# A Two-Helix Minibinder Against a Cellobiose-Specific IIA Component

The starting design is an 81-residue minibinder that lays two helices across a mostly helical face of its target, the cellobiose-specific IIA component of the PTS system from Propionispira.

Target sequence: MTGSEQDLFEILSNAGAAKSEYMKAIQSVKKQNFAEVESLFKTGDEYLLAAHKVHTKMIQEEAGGSEPKISLLLVHVEDQLMGCESIKIMAKEFIHVYAQLQDLKKEQTVILNKIT

Starting binder: NEIKEVKKELAKEIFRAYQGKFSKRAKYFIRLIKRRLRRAKRSGGGSSDEIKKLEKILEAAEKIFKSRLKEQKSLVEIVLN

In silico complex, binder last:
Amino acid sequence: MTGSEQDLFEILSNAGAAKSEYMKAIQSVKKQNFAEVESLFKTGDEYLLAAHKVHTKMIQEEAGGSEPKISLLLVHVEDQLMGCESIKIMAKEFIHVYAQLQDLKKEQTVILNKIT
Amino acid sequence: NEIKEVKKELAKEIFRAYQGKFSKRAKYFIRLIKRRLRRAKRSGGGSSDEIKKLEKILEAAEKIFKSRLKEQKSLVEIVLN
């Protein structure tokens, strides 16, 4: 396995780990458990940063030009990085909305208790 | 029903935000491949193997990125249900 291919697989591994952490945060919030969200995002962000660092290094070290070597593996890597970034965006919005839904449910309960 | 409607609107907002960012990155990468292909064709036209390889990679990239956008829409809907 070439050094370039090792870099590509390292990006894939880190992007996958980041995605897993963000998905765990979504699932926790769906179960009304917000306690681990900050930790899960921190871990996910560390993995995503590691993936981006390798990706940047690989582009800067590309020999013979200003552009990376084009391959099907590179296309797959770019797709997975974009997918991971989209999951992060999605998770942030879901957590925000679920927090607001939780607050709405508490307010409804308080109002019902006062009326009865 | 109220929770279901909020989830539905959230899915639309998330997909719109993702679609915009994804489109820019995908277009940039596709243009990169197309630029490399144009250069390969200009440099004397003798390297048919490189041109064929880049054409296959371009076709794969277009299919993969289009499929990614469709998958993300479905994933948002699944996560909300």
């Amino acid at each position: 396995m070439t050094g370039s291919e090792q870099d590509l697989f390292e990006i894939l591994s880190n992007a996958g780990a980041a995605k897993s952490e963000y998905m765990k945060a979504i699932q926790s919030v769906k179960k009304q458990n917000f306690a681990e969200v900050e930790s899960l995002f921190k871990t996910g962000d560390e993995y995503l940063l590691a993936a981006h660092k390798v990706h940047t290094k690989m582009i800067q070290e590309e020999a013979g030009g200003s552009e990376p070597k084009i391959s099907l593996l590179l296309v797959h890597v770019e797709d997975q990085l974009m997918g991971c970034e989209s999951i992060k965006i999605m998770a942030k919005e879901f957590i925000h909305v679920y927090a607001q839904l939780q607050d709405l449910k508490k307010e409804q309960t308080v109002i019902l208790n006062k009326i009865t | 029903n109220e929770i279901k409607e909020v989830k539905k609107e959230l899915a639309k907002e998330i997909f719109r935000a993702y679609q915009g960012k994804f489109s820019k990155r995908a277009k940039y990468f596709i243009r990169l491949i197309k630029r490399r292909l144009r250069r390969a064709k200009r440099s004397g036209g003798g390297s048919s193997d490189e041109i064929k390889k880049l054409e296959k990679i371009l076709e794969a990239a277009e299919k993969i990125f289009k499929s990614r956008l469709k998958e993300q829409k479905s994933l948002v809907e699944i996560v909300l249900n």

The binder's first helix runs from target Val97 past Met82 to a loop spanning Glu67 to Ser71. Its second returns along target Val75, Asp79, Met90 and Phe94. All structures and binding effects here are computed, not measured in a laboratory.

Each candidate carries substitutions in the binder and is compared with the template, the best design so far.

## p.Arg68His

Binder Arg68 forms a salt bridge with target Asp79 and touches Gly83. Histidine is favored by the calculation and enters the template. It hydrogen-bonds to Asp79 and packs against Met82, while binder Tyr18 gains a hydrogen bond to the Met82 backbone. A compact polar ring may fit here better than a long, flexible cation.

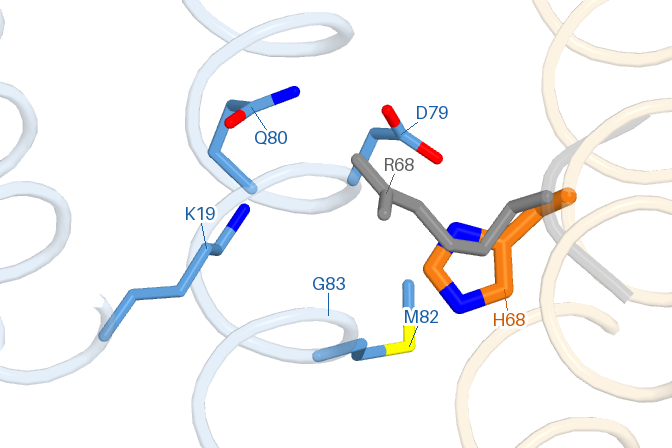
Position 68, p.Arg68His, near target Asp79, Met82 and Gly83, with the old side chain gray, the new one orange and target residues blue. Throughout, dashed lines are the polar contacts of just the one model drawn; a bond that most other predictions lack is treated as absent in the text.

## p.Arg25Lys/p.Phe29Val

Binder Arg25 pairs with target Glu85 and touches Met82, while Phe29 covers target Leu74, Val75 and Glu78. Computed binding goes down. Lys25 keeps only Met82, and Val29 only Glu78. Either the missing salt bridge or the reduced hydrophobic cover could be responsible.

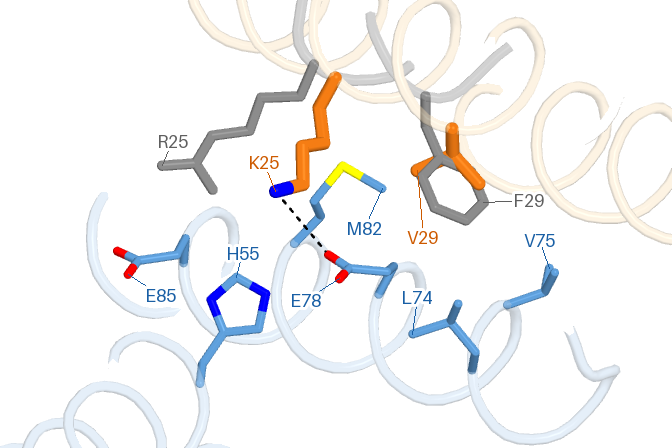
Substitutions p.Arg25Lys/p.Phe29Val near target Leu74, Val75, Glu78, Met82 and Glu85.

## p.Tyr18Trp

Binder Tyr18 rests on target Ser86 and hydrogen-bonds to the Met82 backbone. The calculation strongly disfavors tryptophan and finds no reliable binding arrangement. The larger ring may be hard to fit against the target helix.

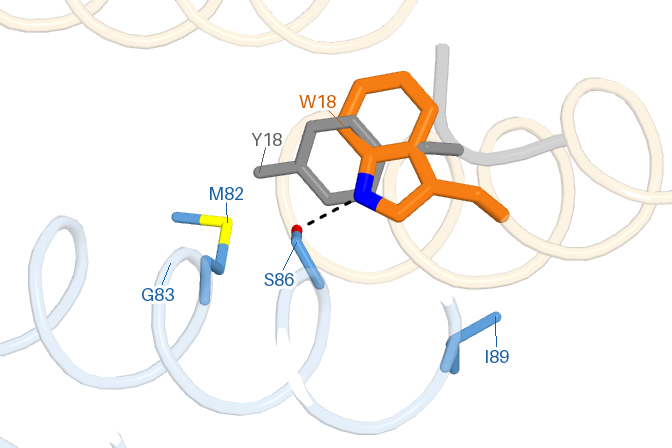
Substitution p.Tyr18Trp near target Met82, Ser86 and Ile89.

## p.Ile33Val/p.His68Tyr

Binder Ile33 grazes target Ile70, and His68 contacts target Asp79 and Met82. Computed binding falls sharply, leaving the complex uncertain. Tyrosine could crowd the Asp79 site, though its effect cannot be separated from the valine's.

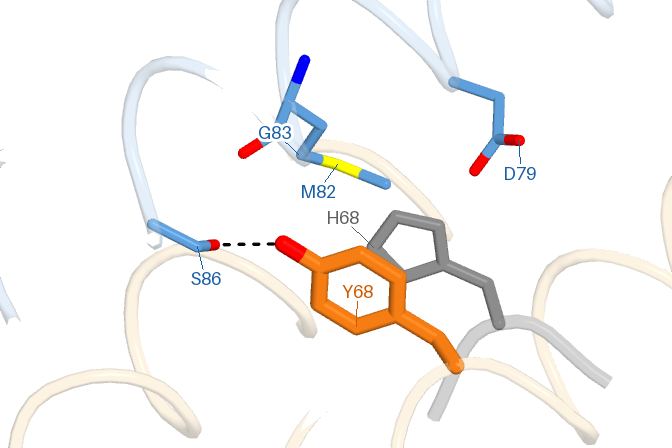
Substitution p.His68Tyr near target Asp79, Met82 and Gly83.

## p.Leu75Phe

Binder Leu75 lies against target Ile87 and Met90. This candidate is disfavored by the calculation. Phenylalanine keeps both partners and adds target Met23, so the contacts do not explain the decline.

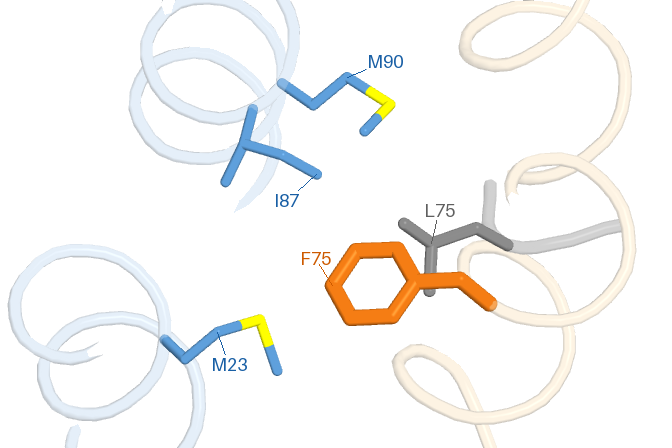
Substitution p.Leu75Phe beside target Met23, Ile87 and Met90.

## p.Phe29Trp/p.Leu54Glu

Binder Phe29 covers target Leu74, Val75 and Glu78, and Leu54 meets target Ile70. Together, the substitutions send computed binding down. Trp29 misses Val75, and Glu54 makes no lasting target contact. Both give up hydrophobic packing, which is the likely cost.

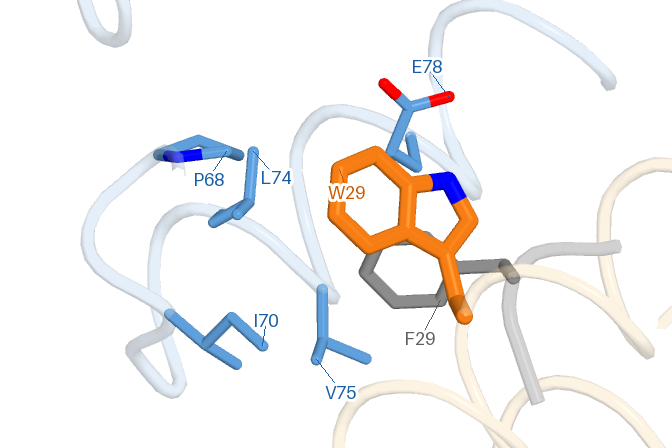
Substitution p.Phe29Trp near target Leu74, Val75 and Glu78.

## p.Tyr18Pro/p.Arg25Lys

Binder Tyr18 contacts target Met82 and Ser86, while Arg25 contacts target Met82 and Glu85. The pair is heavily disfavored, and the calculation cannot place the binder with confidence. Proline is the likelier cause, because it interrupts a helix's backbone hydrogen bonding.

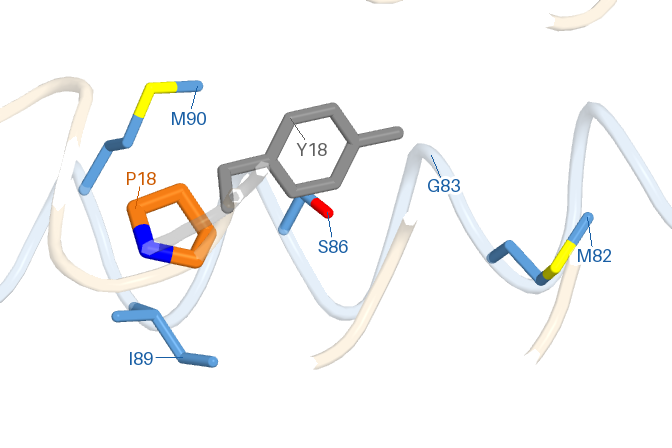
Substitution p.Tyr18Pro near target Ser86, Ile89 and Met90.

## p.Tyr18Met/p.Arg36Phe

Binder Tyr18 again starts beside target Met82 and Ser86. Binder Arg36 pairs with target Glu67 and hydrogen-bonds to the Pro68 backbone. Computed binding drops steeply, and no dependable complex emerges. Phenylalanine can make neither of arginine's polar bonds, though methionine may contribute too.

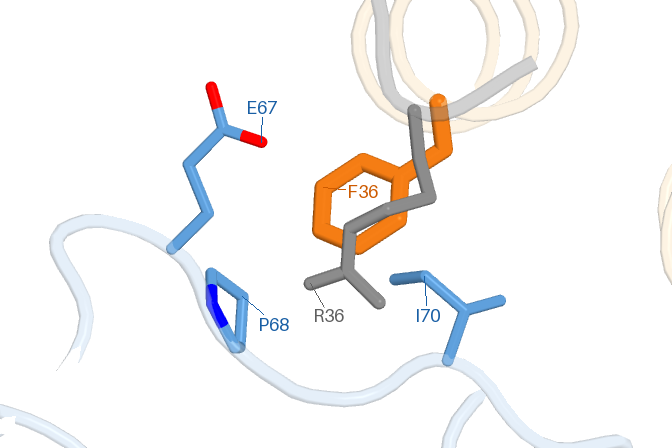
Substitution p.Arg36Phe beside target Glu67, Pro68 and Ile70.

## p.Tyr18Ala/p.Leu32Arg

Binder Tyr18 touches target Met82 and Ser86, and Leu32 lies along target Glu67, Pro68 and Ile70. The calculation strongly favors this candidate, which becomes the template.

Ala18 nestles against target Ser86, Ile89 and Met90, while Arg32 only brushes the target. Binder Phe22 gains target Gly83, Gln72 gains Met90, and Leu75 trades Ile87 for Met23. A small residue that suits a helix may let the proteins settle closer, consistent with the results for tryptophan, proline and methionine. Alanine's own share is not isolated, however.

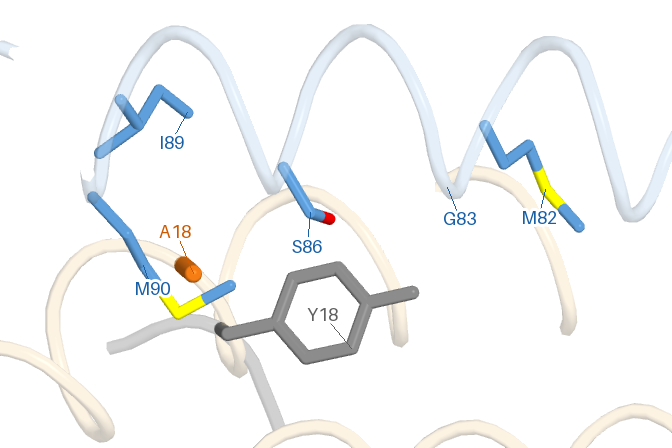
Substitution p.Tyr18Ala near target Ser86, Ile89 and Met90.

## p.Phe65His

Binder Phe65 spans target Val75, Asp79 and Met82. With histidine, computed binding goes far down and the binder's placement becomes uncertain. A smaller, polar ring probably covers the valine and methionine poorly.

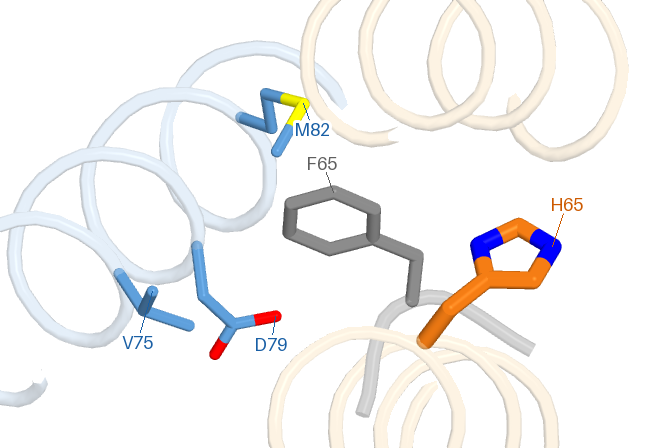
Substitution p.Phe65His beside target Val75, Asp79 and Met82.

## p.Ala18Glu/p.Lys53Arg

Binder Ala18 sits against target Ser86, Ile89 and Met90, and Lys53 lies near the likewise positive target Lys69. This combination is strongly disfavored by the calculation and yields no trustworthy complex. Glutamate is the main suspect, bringing bulk and charge to a close, largely nonpolar site.

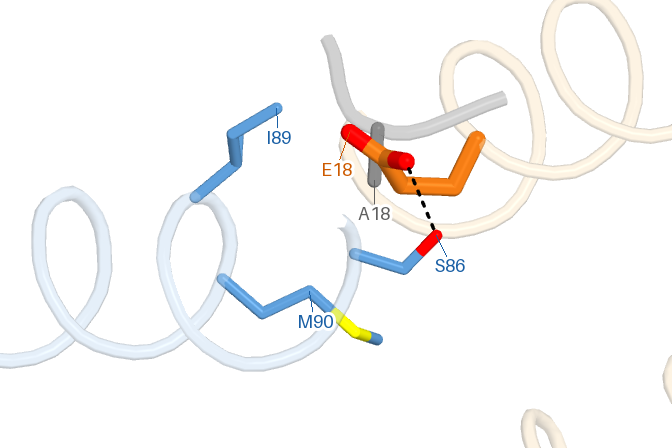
Substitution p.Ala18Glu beside target Ser86, Ile89 and Met90.

## p.Val6Ile/p.Arg25Lys/p.Lys53Arg/p.Ile78Glu

Binder Val6 has no regular target partner, and Arg25 contacts target Met82 and Glu85. Binder Lys53 neighbors target Lys69, and Ile78 grazes target Lys30. Computed binding goes up, and all four substitutions join the template.

Arg53 now packs against target Lys69 despite their like charges and hydrogen-bonds to the Ile70 backbone. Ile6 and Glu78 add no contacts. Lys25 keeps both partners, so lysine can sustain the salt bridge after all. The added grip on the loop may explain the gain, but no substitution can be credited alone.

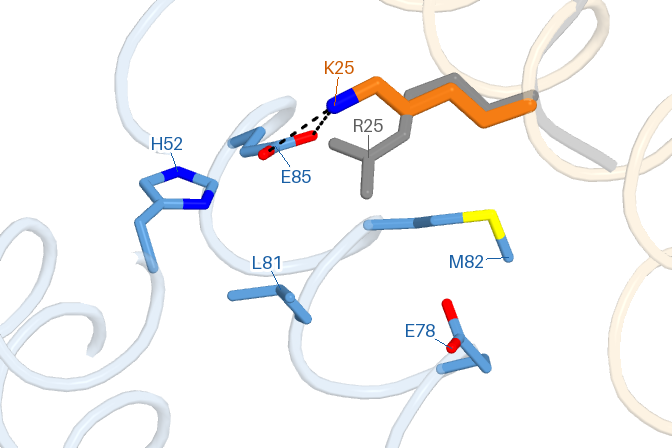
Substitution p.Arg25Lys near target Glu78, Met82 and Glu85.

## p.Phe22Asn/p.Arg39His/p.Phe65Met/p.Gln72Ser

Binder Phe22 and Phe65 both press on target Met82, among other residues. Binder Arg39 pairs with target Glu67, and Gln72 hydrogen-bonds to target Ser86 and touches Met90. Computed binding plunges, with no convincing arrangement left. Removing both rings from Met82 is a plausible cause, though the polar changes may also matter.

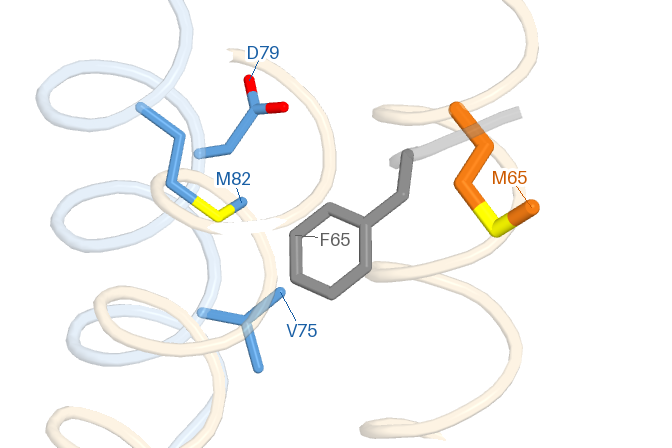
Substitution p.Phe65Met, overlaid on the earlier design's pose, near target Val75, Asp79 and Met82.

## p.Arg39Ala

Binder Arg39 makes a salt bridge with target Glu67. Computed binding is essentially unchanged, and the template keeps arginine. Alanine has no stable target contact, suggesting that this bridge is dispensable, perhaps because binder Arg36 also pairs with Glu67.

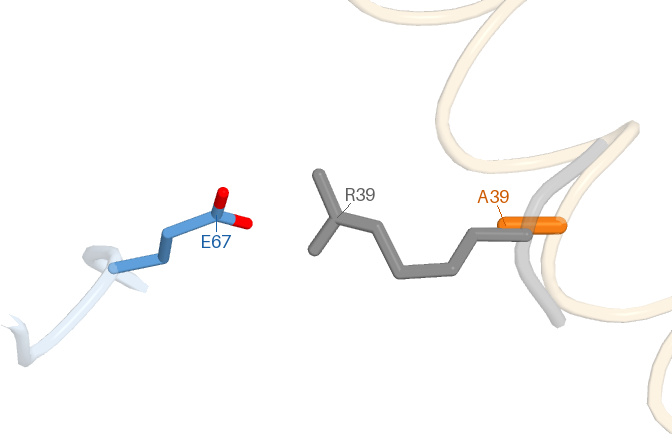
Substitution p.Arg39Ala near target Glu67.

## p.Lys21Asp

Binder Lys21 leans on target Ile89. The calculation is about neutral toward aspartate, so lysine stays. Asp21 retains Ile89 while bringing a like charge near target Glu85, and water may screen that repulsion.

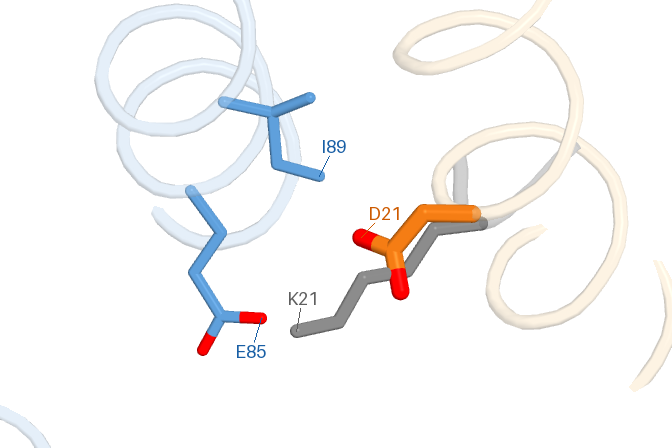
Substitution p.Lys21Asp near target Glu85 and Ile89.

## p.Leu75Phe/p.Val76Ile

Binder Leu75 now touches target Met23, and Val76 meets target Met90 and Phe94. The pair is favored by the calculation and carried forward. Phe75 reaches target Met23, Ile26, Ile87 and Met90, while Ile76 keeps valine's partners. Fuller hydrophobic packing probably helps. Because phenylalanine alone was disfavored earlier, any benefit from it may depend on Ile76 or on the changed template.

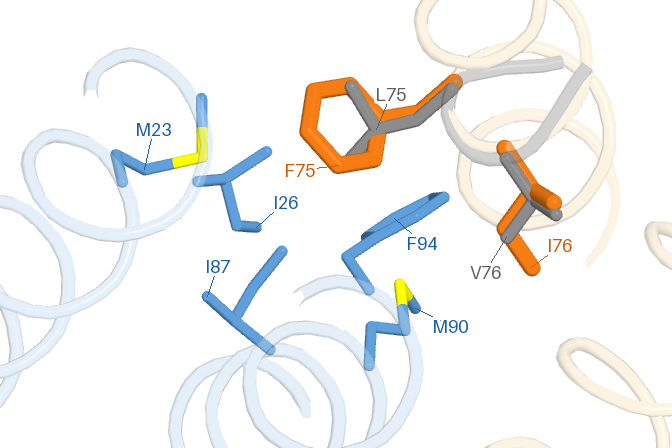
Substitutions p.Leu75Phe/p.Val76Ile among target Met23, Ile26, Ile87, Met90 and Phe94.

## The resulting design and what the target prefers

This last candidate is the best overall, with a confidently modelled interface and computed binding far above that of the start.

Final binder: NEIKEIKKELAKEIFRAAQGKFSKKAKYFIRRIKRRLRRAKRSGGGSSDEIKRLEKILEAAEKIFKSHLKEQKSFIEEVLN

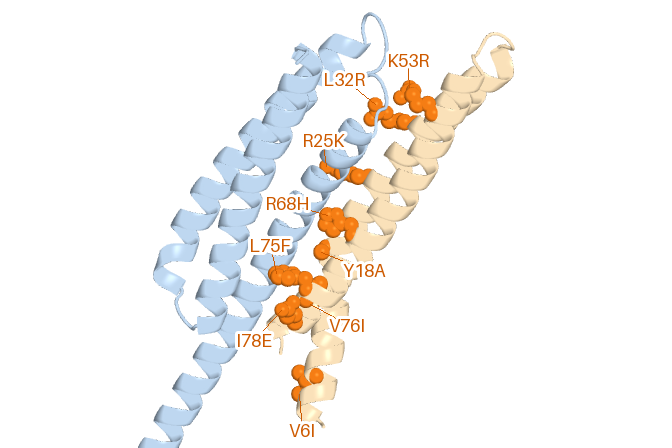
The final complex, with the target pale blue, the binder pale orange and side chains that differ from the start as orange spheres.

The predictions favor a hydrophobic stripe along both binder helices. Phenylalanines at 22, 29 and 65 cover the region around target Val75 and Met82, with the clearest evidence for Phe65. Binder Leu54 and Ile57 meet target Ile70. Binder Ile14, Phe75 and Ile76 gather around target Met90, with the last two favored as a pair.

Among the binder's polar positions, the predictions favor histidine at 68 facing target Asp79. The best design also keeps a cation at 25 for target Glu85, and arginines at 36 and 53 for the target loop. Positions 21 and 39 appear tolerant.

At binder position 18, the predictions point to a small residue such as alanine. They argue against bulk, charge or proline there, against a polar ring at 65, and against giving up hydrophobic cover of target Ile70, Val75 and Met82.